The target was an HTH marR-type domain-containing protein from Sphingomonadales.

Target sequence: MEKKDDSQVASDQVEILVDLLKVATKIGRPMRDGVADPEDVSVTELRILLALGGEGALAGIDLAELMAMQPMNVSRALNSLEALGLVELTDNENNRRRKPYQLSKAGRTKFKKMNERMSEVATFVFGKLNQSELRQVDKILRKIEGRLNEWESPPELQHVPRA

Starting nanobody, numbered sequentially along the chain: QVQLQESGGGLVQPGGSLRLSCAASGDDIDLYIMGWYRQAPGHQRELVAVKTLNDVETYTESVKGRFTISRDNARKMVYLQMNSLKPEDTAVYYCNARRPWFPRGLSGRSEYWGQGTQVTVSS

Modelled complex:
């Protein structure tokens, strides 16, 4: 059995990273076509609605961290959702930065519909995987996500920009 | 945050009926997947019935046709009607509430359990 040197191992890992980016990009179209567009929301708005429906009330800064999104983009989407009547601020007398948003009644109705559409998309995307493969994908993705949560920007960001 | 309190358990003869109730407290109860689980001594906790936020019901095979889950979101109540009870239904029954896990990258699911209520089916 041949052992790969460090340069060959790094090259193999880069190829897998490219594949992950390609898969993530390609999933975007079914999510847009099958979930976001039928509900007349942007993809960013969709993600916020899913986070609030799945997690409960969250402040904008917590949403940005949880979804790995820039705070300004989250803030803009929250303003749009509030104008659409789909989200609302909760009563919280503590820190203003921690004043959570929640789904309105209309937002909860939209979330339930989105949840049904997401199930249809997931059935298509994973329809050729058996249960063992699904469990392995779940385990691998959790492992990768855990490693990504440990990412810290290097002092000099010449070759590894922050995502 | 959700708190769950079960009631309605007890001793019943085989073939009898019981109705379990679960009072939920907290916001956004209509977004939770509500369920009943049970645990007999020496066994792992097992699913009995689930009712999703979209009103889809799932039952473990051994209770299909005998048990019915229902929910009243306005009163924040979940029920389990148990008919034609058998000795093997003897267990502690737990109410469960969880948010849909969706999407995967979020910090997780909110899941809550009640204290449990004992159901004993014996002659």
């Amino acid at each position: 059995m041949e052992k790969k040197d460090d340069s060959q191992v790094a090259s193999d890992q880069v190829e897998i990273l490219v594949d992950l980016l390609k898969v993530a990009t390609k999933i975007g179209r079914p999510m847009r076509d099958g979930v976001a567009d039928p509900e007349d929301v942007s993809v960013t708005e969709l993600r916020i609605l899913l986070a609030l429906g799945g997690e409960g009330a969250l402040a904008g800064i917590d949403l940005a961290e949880l979804m790995a999104m820039q705070p300004m983009n989250v803030s803009r989407a929250l303003n749009s959702l509030e104008a659409l009547g789909l989200v609302e601020l909760t009563d919280n007398e503590n820190n203003r930065r921690r004043k959570p948003y929640q789904l309105s009644k209309a937002g909860r109705t939209k979330f339930k519909k989105m949840n049904e559409r997401m199930s249809e998309v997931a059935t298509f995307v994973f329809g050729k995987l058996n249960q063992s493969e699904l469990r392995q994908v779940d385990k691998i993705l959790r492992k990768i996500e855990g490693r990504l949560n440990e990412w810290e920007s290097p002092p000099e960001l010449q070759h590894v920009p922050r995502a | 945050q959700v708190q769950l309190q079960e009631s309605g358990g007890g001793l019943v003869q085989p073939g009898g009926s019981l109705r379990l109730s679960c009072a939920a407290s907290g916001d956004d109860i209509d977004l939770y997947i509500m369920g009943w689980y049970r645990q007999a001594p020496g066994h792992q906790r097992e699913l009995v019935a689930v009712k999703t936020l979209n009103d889809v019901e799932t039952y473990t095979e051994s209770v299909k046709g005998r048990f019915t889950i229902s929910r009243d979101n306005a009163r924040k109540m979940v029920y389990l009607q148990m008919n034609s009870l058998k000795p093997e239904d003897t267990a502690v029954y737990y109410c469960n509430a969880r948010r849909p896990w969706f999407p995967r990258g979020l910090s997780g699911r909110s899941e809550y359990w009640g204290q449990g209520t004992q159901v004993t089916v014996s002659s």

The structures and binding effects described here, however plausible, were computed rather than measured.

## Round 1

With L31E, R99F, P100I and L106Y, the nanobody was predicted to bind far worse than the starting design, which served as the reference. Binder Leu31 had packed against target Arg108, Phe111 and Lys112, while binder Arg99 had hydrogen-bonded to the backbone of target Gly53. The variant could not be placed reliably, but a charge beside the aromatic ring and the loss of a hydrogen-bond donor were both plausible costs.

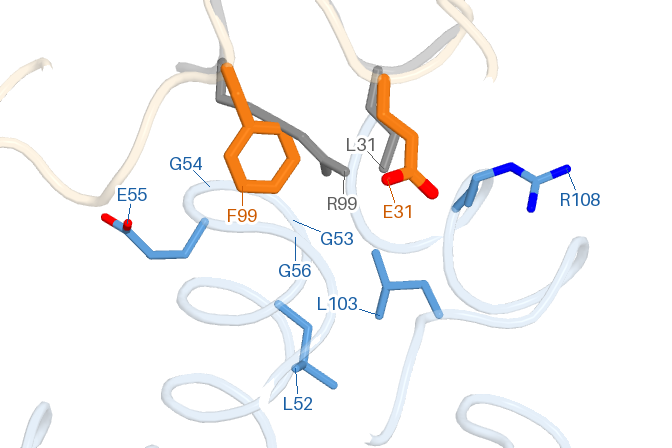
L31E and R99F overlaid on the earlier pose near target Gly53 and Arg108, with old side chains gray, new ones orange and target residues blue. In every panel, a dashed line is a polar contact in that particular model; the discussion ignores those that don't recur across predictions.

## Round 2

The combination L31Y, N54V and F102H scored far below the reference and left the binding geometry uncertain. Binder Asn54 had hydrogen-bonded to target Asn115 and the Lys112 backbone, which a valine side chain could not do. Histidine also offered a less hydrophobic ring where binder Phe102 had rested against target Leu50.

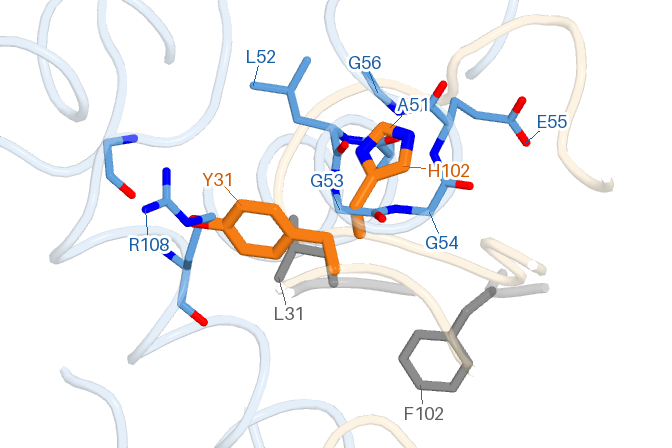
L31Y and F102H overlaid on the earlier pose near target Ala51, Glu55 and Arg108.

## Round 3

V56G, R99P, P103R and R109E were expected to reduce affinity greatly, and no dependable complex emerged. Of the four original residues, only Arg99 had made steady contacts, with target Gly53 and Gly54. Proline could not supply its hydrogen bond and may have distorted CDR3, the third binding loop.

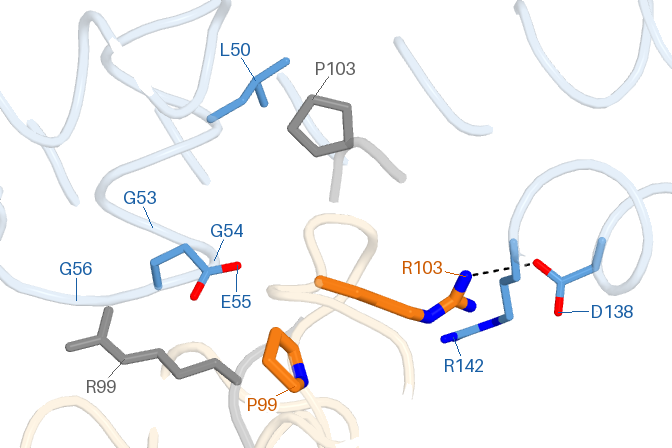
R99P and P103R near target Gly53, Gly54, Asp138 and Arg142.

## Round 4

The model found a variant carrying L31N, L53G and L106D much less likely to bind and could not settle on an orientation. Binder Leu31 and Leu53 had both covered target Phe111 and Lys112, and binder Leu106 had lain against target Glu55 and Leu66. All three replacements removed hydrophobic surface, and Asp106 may also have been repelled by that glutamate.

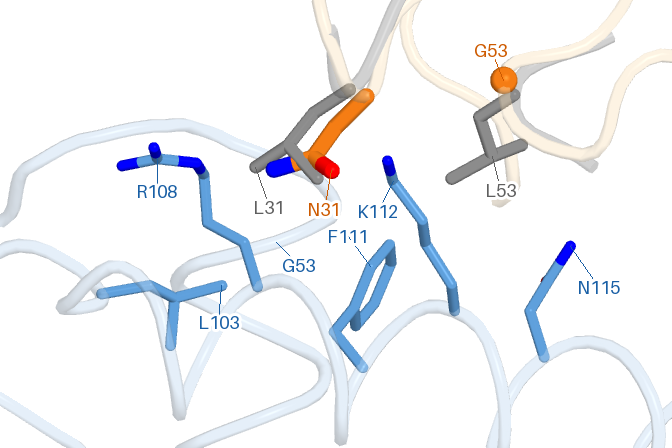
L31N and L53G overlaid on the earlier pose near target Arg108, Phe111 and Lys112.

## Round 5

Together, W101Y, F102Y, P103R and R104E were predicted to bind better, and this design became the reference. Binder Trp101 had lacked a steady partner, whereas Tyr101 packed against target Leu50, Phe111 and Met118 and hydrogen-bonded to Asn115. Tyrosine suited this site by combining a nonpolar ring with a polar tip. Binder residue 102 moved from target Leu50 to Ala51, Gly54, Glu55 and Leu66, while binder Leu106 lost its packing on that glutamate.

The salt bridge to target Asp138 passed from binder Arg104 to Arg103, which likewise sat near the positive charge of target Arg142. Binder Glu104 made no lasting contact. The broader aromatic packing probably helped, although no replacement was tested alone.

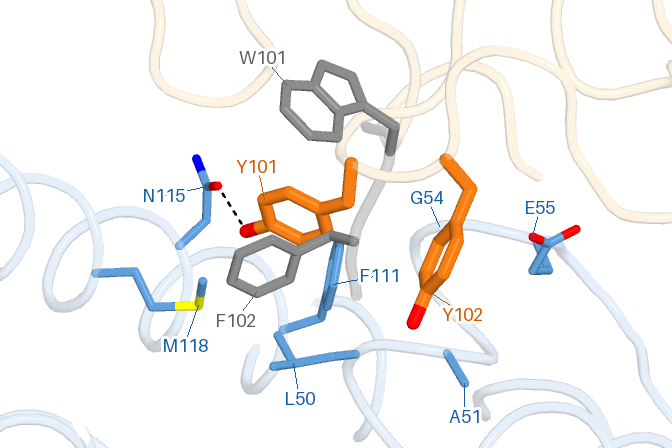
F102Y and W101Y near target Leu50, Glu55, Phe111 and Asn115, with the old binder overlaid on the new pose.

## Round 6

Y32M, S107T and S110Y were expected to enhance affinity, and all three were carried forward. Unlike the serine before it, binder Thr107 hydrogen-bonded to target Glu55 and packed against Leu58, a fitting use of its hydroxyl and methyl groups. Binder positions 32 and 110 had no steady contacts before or after. The gain came even though binder Arg99 lost its hydrogen bonds to the target backbone and binder Asp30 lost its packing against target Lys112.

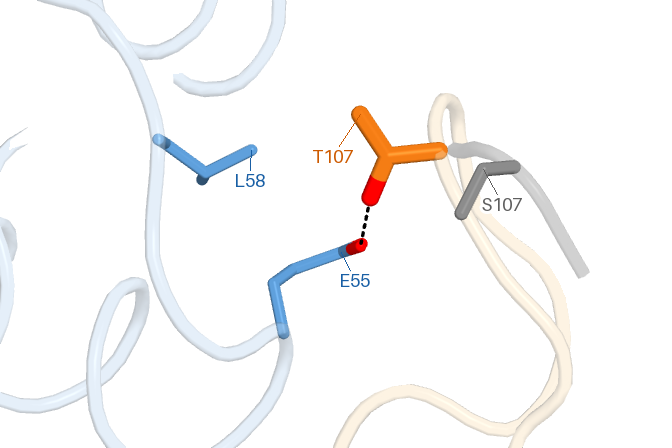
S107T beside target Glu55 and Leu58.

## Round 7

A design with D28E, N54Y, L106R and Y110K scored far below the reference. Binder Arg106 added salt bridges to target Asp62 and Glu65, and binder Lys110 grazed target Glu55. However, binder Glu28 only brushed target Arg108, with which the shorter aspartate had formed a salt bridge. Binder Tyr54 packed against target Asn115, Glu116 and Ser119 without asparagine's hydrogen bonds. These polar losses may have outweighed the new charge pairs.

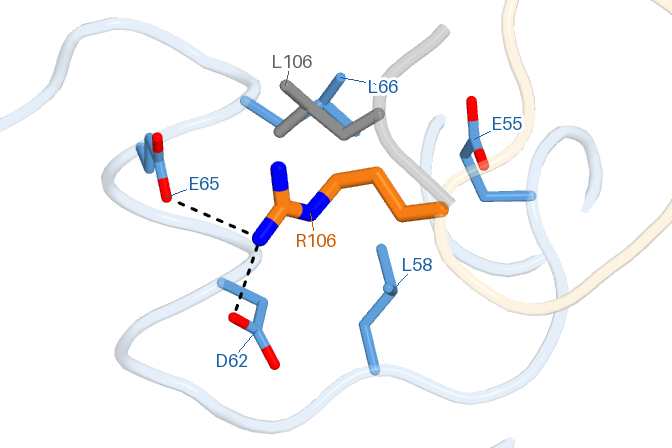
L106R among target Glu55, Asp62, Glu65 and Leu66.

## Round 8

D30L, Y101T and Y110K were expected to hurt considerably, and the complex became too uncertain to interpret. Leucine could not reproduce the salt bridges from binder Asp30 to target Arg108 and Lys112. Threonine was probably too short to fill the space that binder Tyr101 had occupied among target Leu50, Phe111 and Met118.

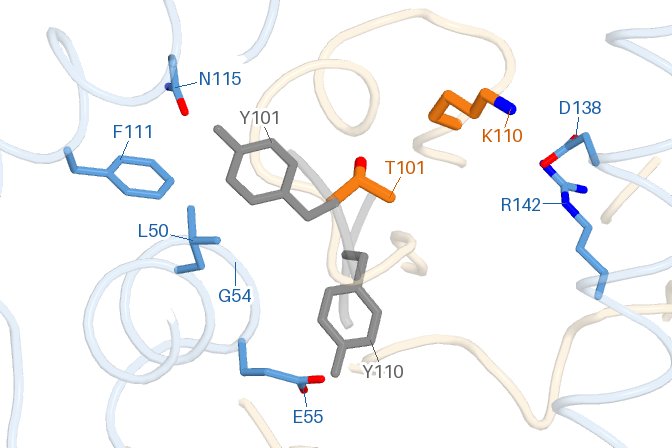
Y101T and Y110K near target Leu50, Glu55, Phe111 and Asn115.

## Round 9

After N54S, R99Y and Y102I, the nanobody was predicted to bind much worse and had no well-defined placement. Serine remained polar but may have lacked the reach of binder Asn54 toward target Lys112 and Asn115. The other replacements altered two side chains that had packed against target Glu55, exchanging a flat ring for a branched chain at binder position 102.

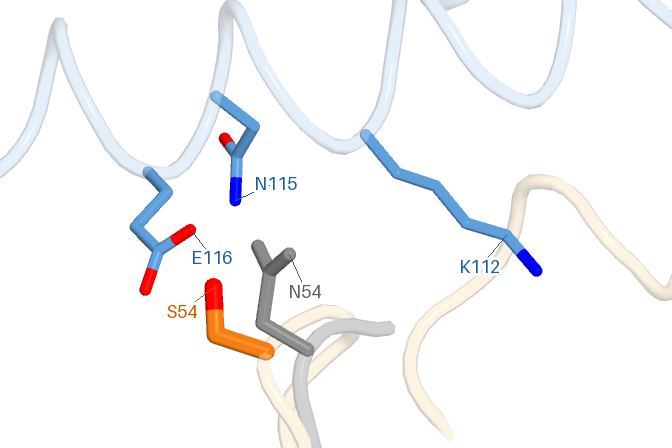
N54S overlaid on the earlier pose beside target Lys112, Asn115 and Glu116.

## Round 10

By the model, D30E, R99L, Y102N and Y110M made the nanobody far less likely to bind. Glutamate preserved the charge at binder position 30, though perhaps not the salt-bridge geometry. Asparagine gave up the ring that binder Tyr102 had laid against target Ala51, Glu55 and Leu66. Without a trustworthy complex, these explanations remained tentative.

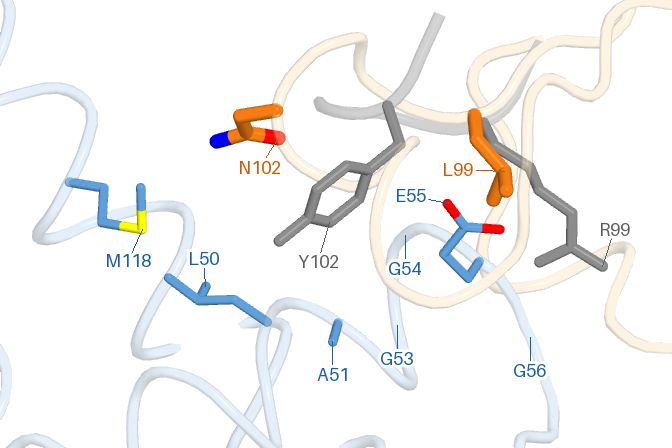
Y102N and R99L overlaid on the earlier pose near target Ala51, Gly54 and Glu55.

## Round 11

The variant with V56G, T58S and L106P scored above the reference and replaced it. Binder Leu106 had touched target Leu66, whereas Pro106 packed against target Leu58. Binder positions 56 and 58 still lacked steady contacts. Elsewhere, binder Pro100 gained packing against target Gly54, and binder Glu104 formed a hydrogen bond to target Asn149. Proline may have steadied a favorable loop shape, though its contribution was not isolated.

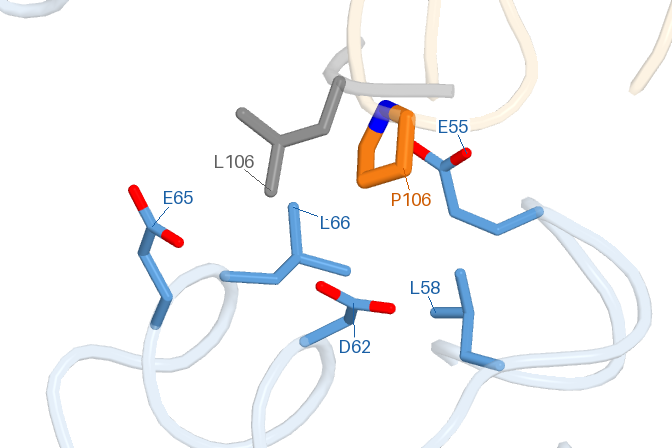
L106P near target Glu55, Leu58 and Leu66.

## Round 12

D28S, L53P, Y102N and R103K were expected to reduce affinity sharply, and the model found no convincing arrangement. Serine removed the charge that had paired binder Asp28 with target Arg108. Packing was also at risk, from binder Leu53 on target Phe111 and Asn115 and from binder Tyr102 on target Ala51 and Leu66. Lys103 kept a positive charge for target Asp138, but its effect could not be separated from the rest.

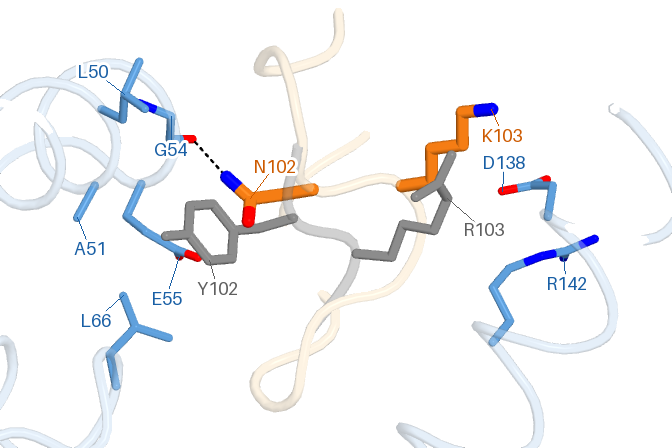
Y102N and R103K near target Ala51, Leu66, Asp138 and Arg142.

## Round 13

With R99F, Y102L, P106M and Y110F, the design scored far below the reference, and its position on the target was unresolved. Binder Tyr110 had by then acquired a hydrogen bond to target Glu55, which phenylalanine could not make. The aromatic ring at binder position 102 and the proline constraint at 106 also disappeared. Binder Arg99 had only skimmed the target, so its contacts explained little.

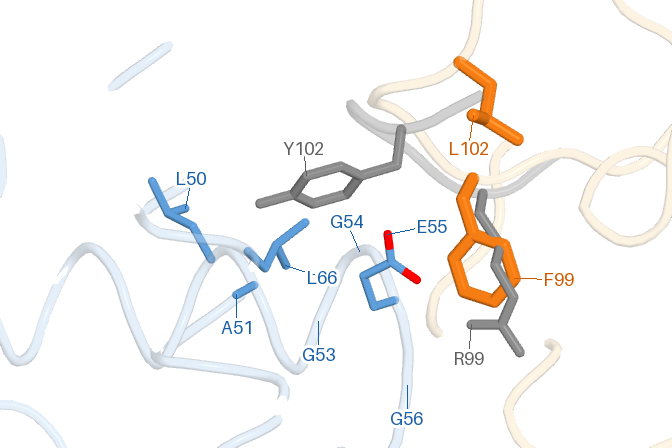
R99F and Y102L overlaid on the earlier pose near target Ala51, Gly54, Glu55 and Leu66.

## Round 14

A nanobody bearing L31F, Y102F, E104R and P106L was predicted to bind far worse. Binder Phe102 retained most of tyrosine's packing, and binder Leu106 reached target Leu58, Asp62 and Leu66. However, the binder shifted: Phe31 no longer packed against target Lys112, and Arg104 lacked glutamate's hydrogen bond to target Asn149. Binder Asp30 also lost its salt bridge to target Lys112, and binder Asn54 its hydrogen bonds to target Lys112 and Asn115. Extra packing at one site apparently did not compensate.

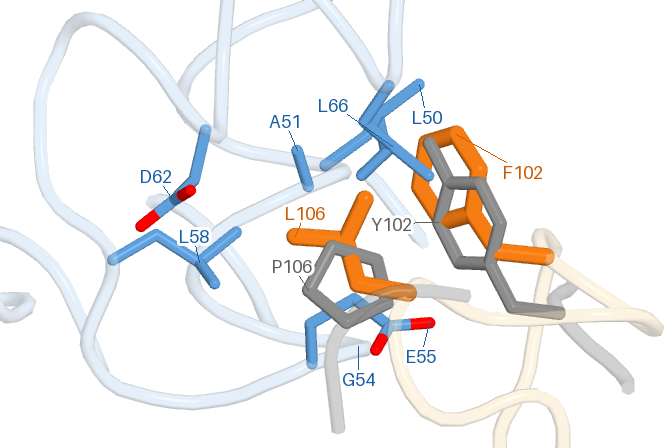
Y102F and P106L near target Ala51, Glu55, Leu58 and Leu66.

## Round 15

L31I, P100W, E104D and P106K were expected to hurt greatly. Binder Ile31 preserved leucine's contacts, but Trp100 merely grazed target Asn115 instead of packing on Gly54. The shorter binder Asp104 lost the hydrogen bond to target Asn149, and binder Lys106 had no steady partner. The salt bridge from binder Asp28 to target Arg108 and the hydrogen bonds from binder Thr107 to target Glu55 also vanished. Removing two prolines may have unsettled the loop.

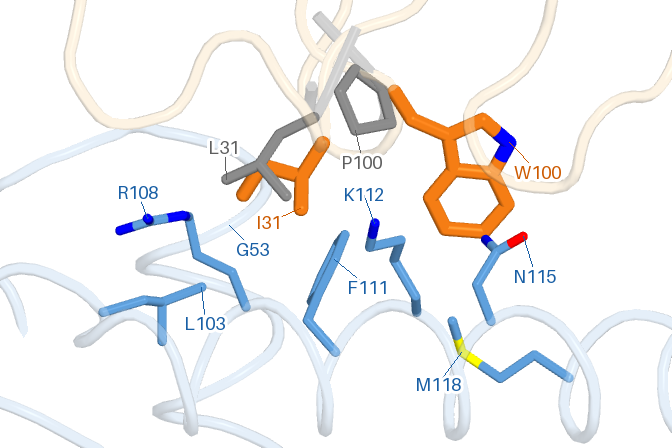
L31I and P100W near target Arg108, Phe111, Lys112 and Asn115.

## What the predictions favored

The best design came from round 11 and included the replacements from rounds 5 and 6. It was predicted to bind far better than the starting nanobody, with moderate confidence in its interface.

Final sequence: QVQLQESGGGLVQPGGSLRLSCAASGDDIDLMIMGWYRQAPGHQRELVAVKTLNDGESYTESVKGRFTISRDNARKMVYLQMNSLKPEDTAVYYCNARRPYYREGPTGRYEYWGQGTQVTVSS

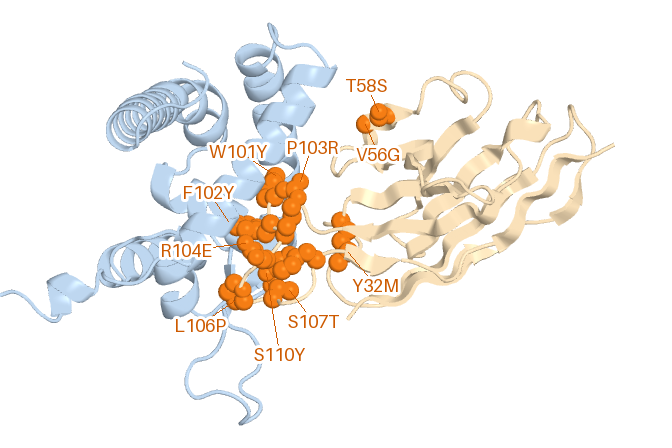
The final complex, with the target pale blue, the binder pale orange and side chains differing from the start as orange spheres.

The predictions favored short acidic side chains at binder positions 28 and 30, facing target Arg108 and Lys112. They favored leucines at 31 and 53 against target Phe111, and asparagine at 54 to hydrogen-bond with target Asn115 and the nearby backbone.

In CDR3, the preferred binder placed Tyr101 among target Leu50, Phe111 and Met118, and Tyr102 against target Ala51, Gly54, Glu55 and Leu66. Binder Arg103 supplied a positive charge for target Asp138, and binder Glu104 accepted a hydrogen bond from target Asn149. Compact prolines at binder positions 100 and 106 packed on target Gly54 and Leu58, while binder Thr107 and Tyr110 offered hydroxyl groups to target Glu55.

The model disfavored combinations that removed the aromatic rings at 101 or 102, stripped hydrophobic surface from 31 and 53, or traded established polar contacts for new ones elsewhere. Because the replacements always came in groups, these preferences were better supported as a set than at any single position.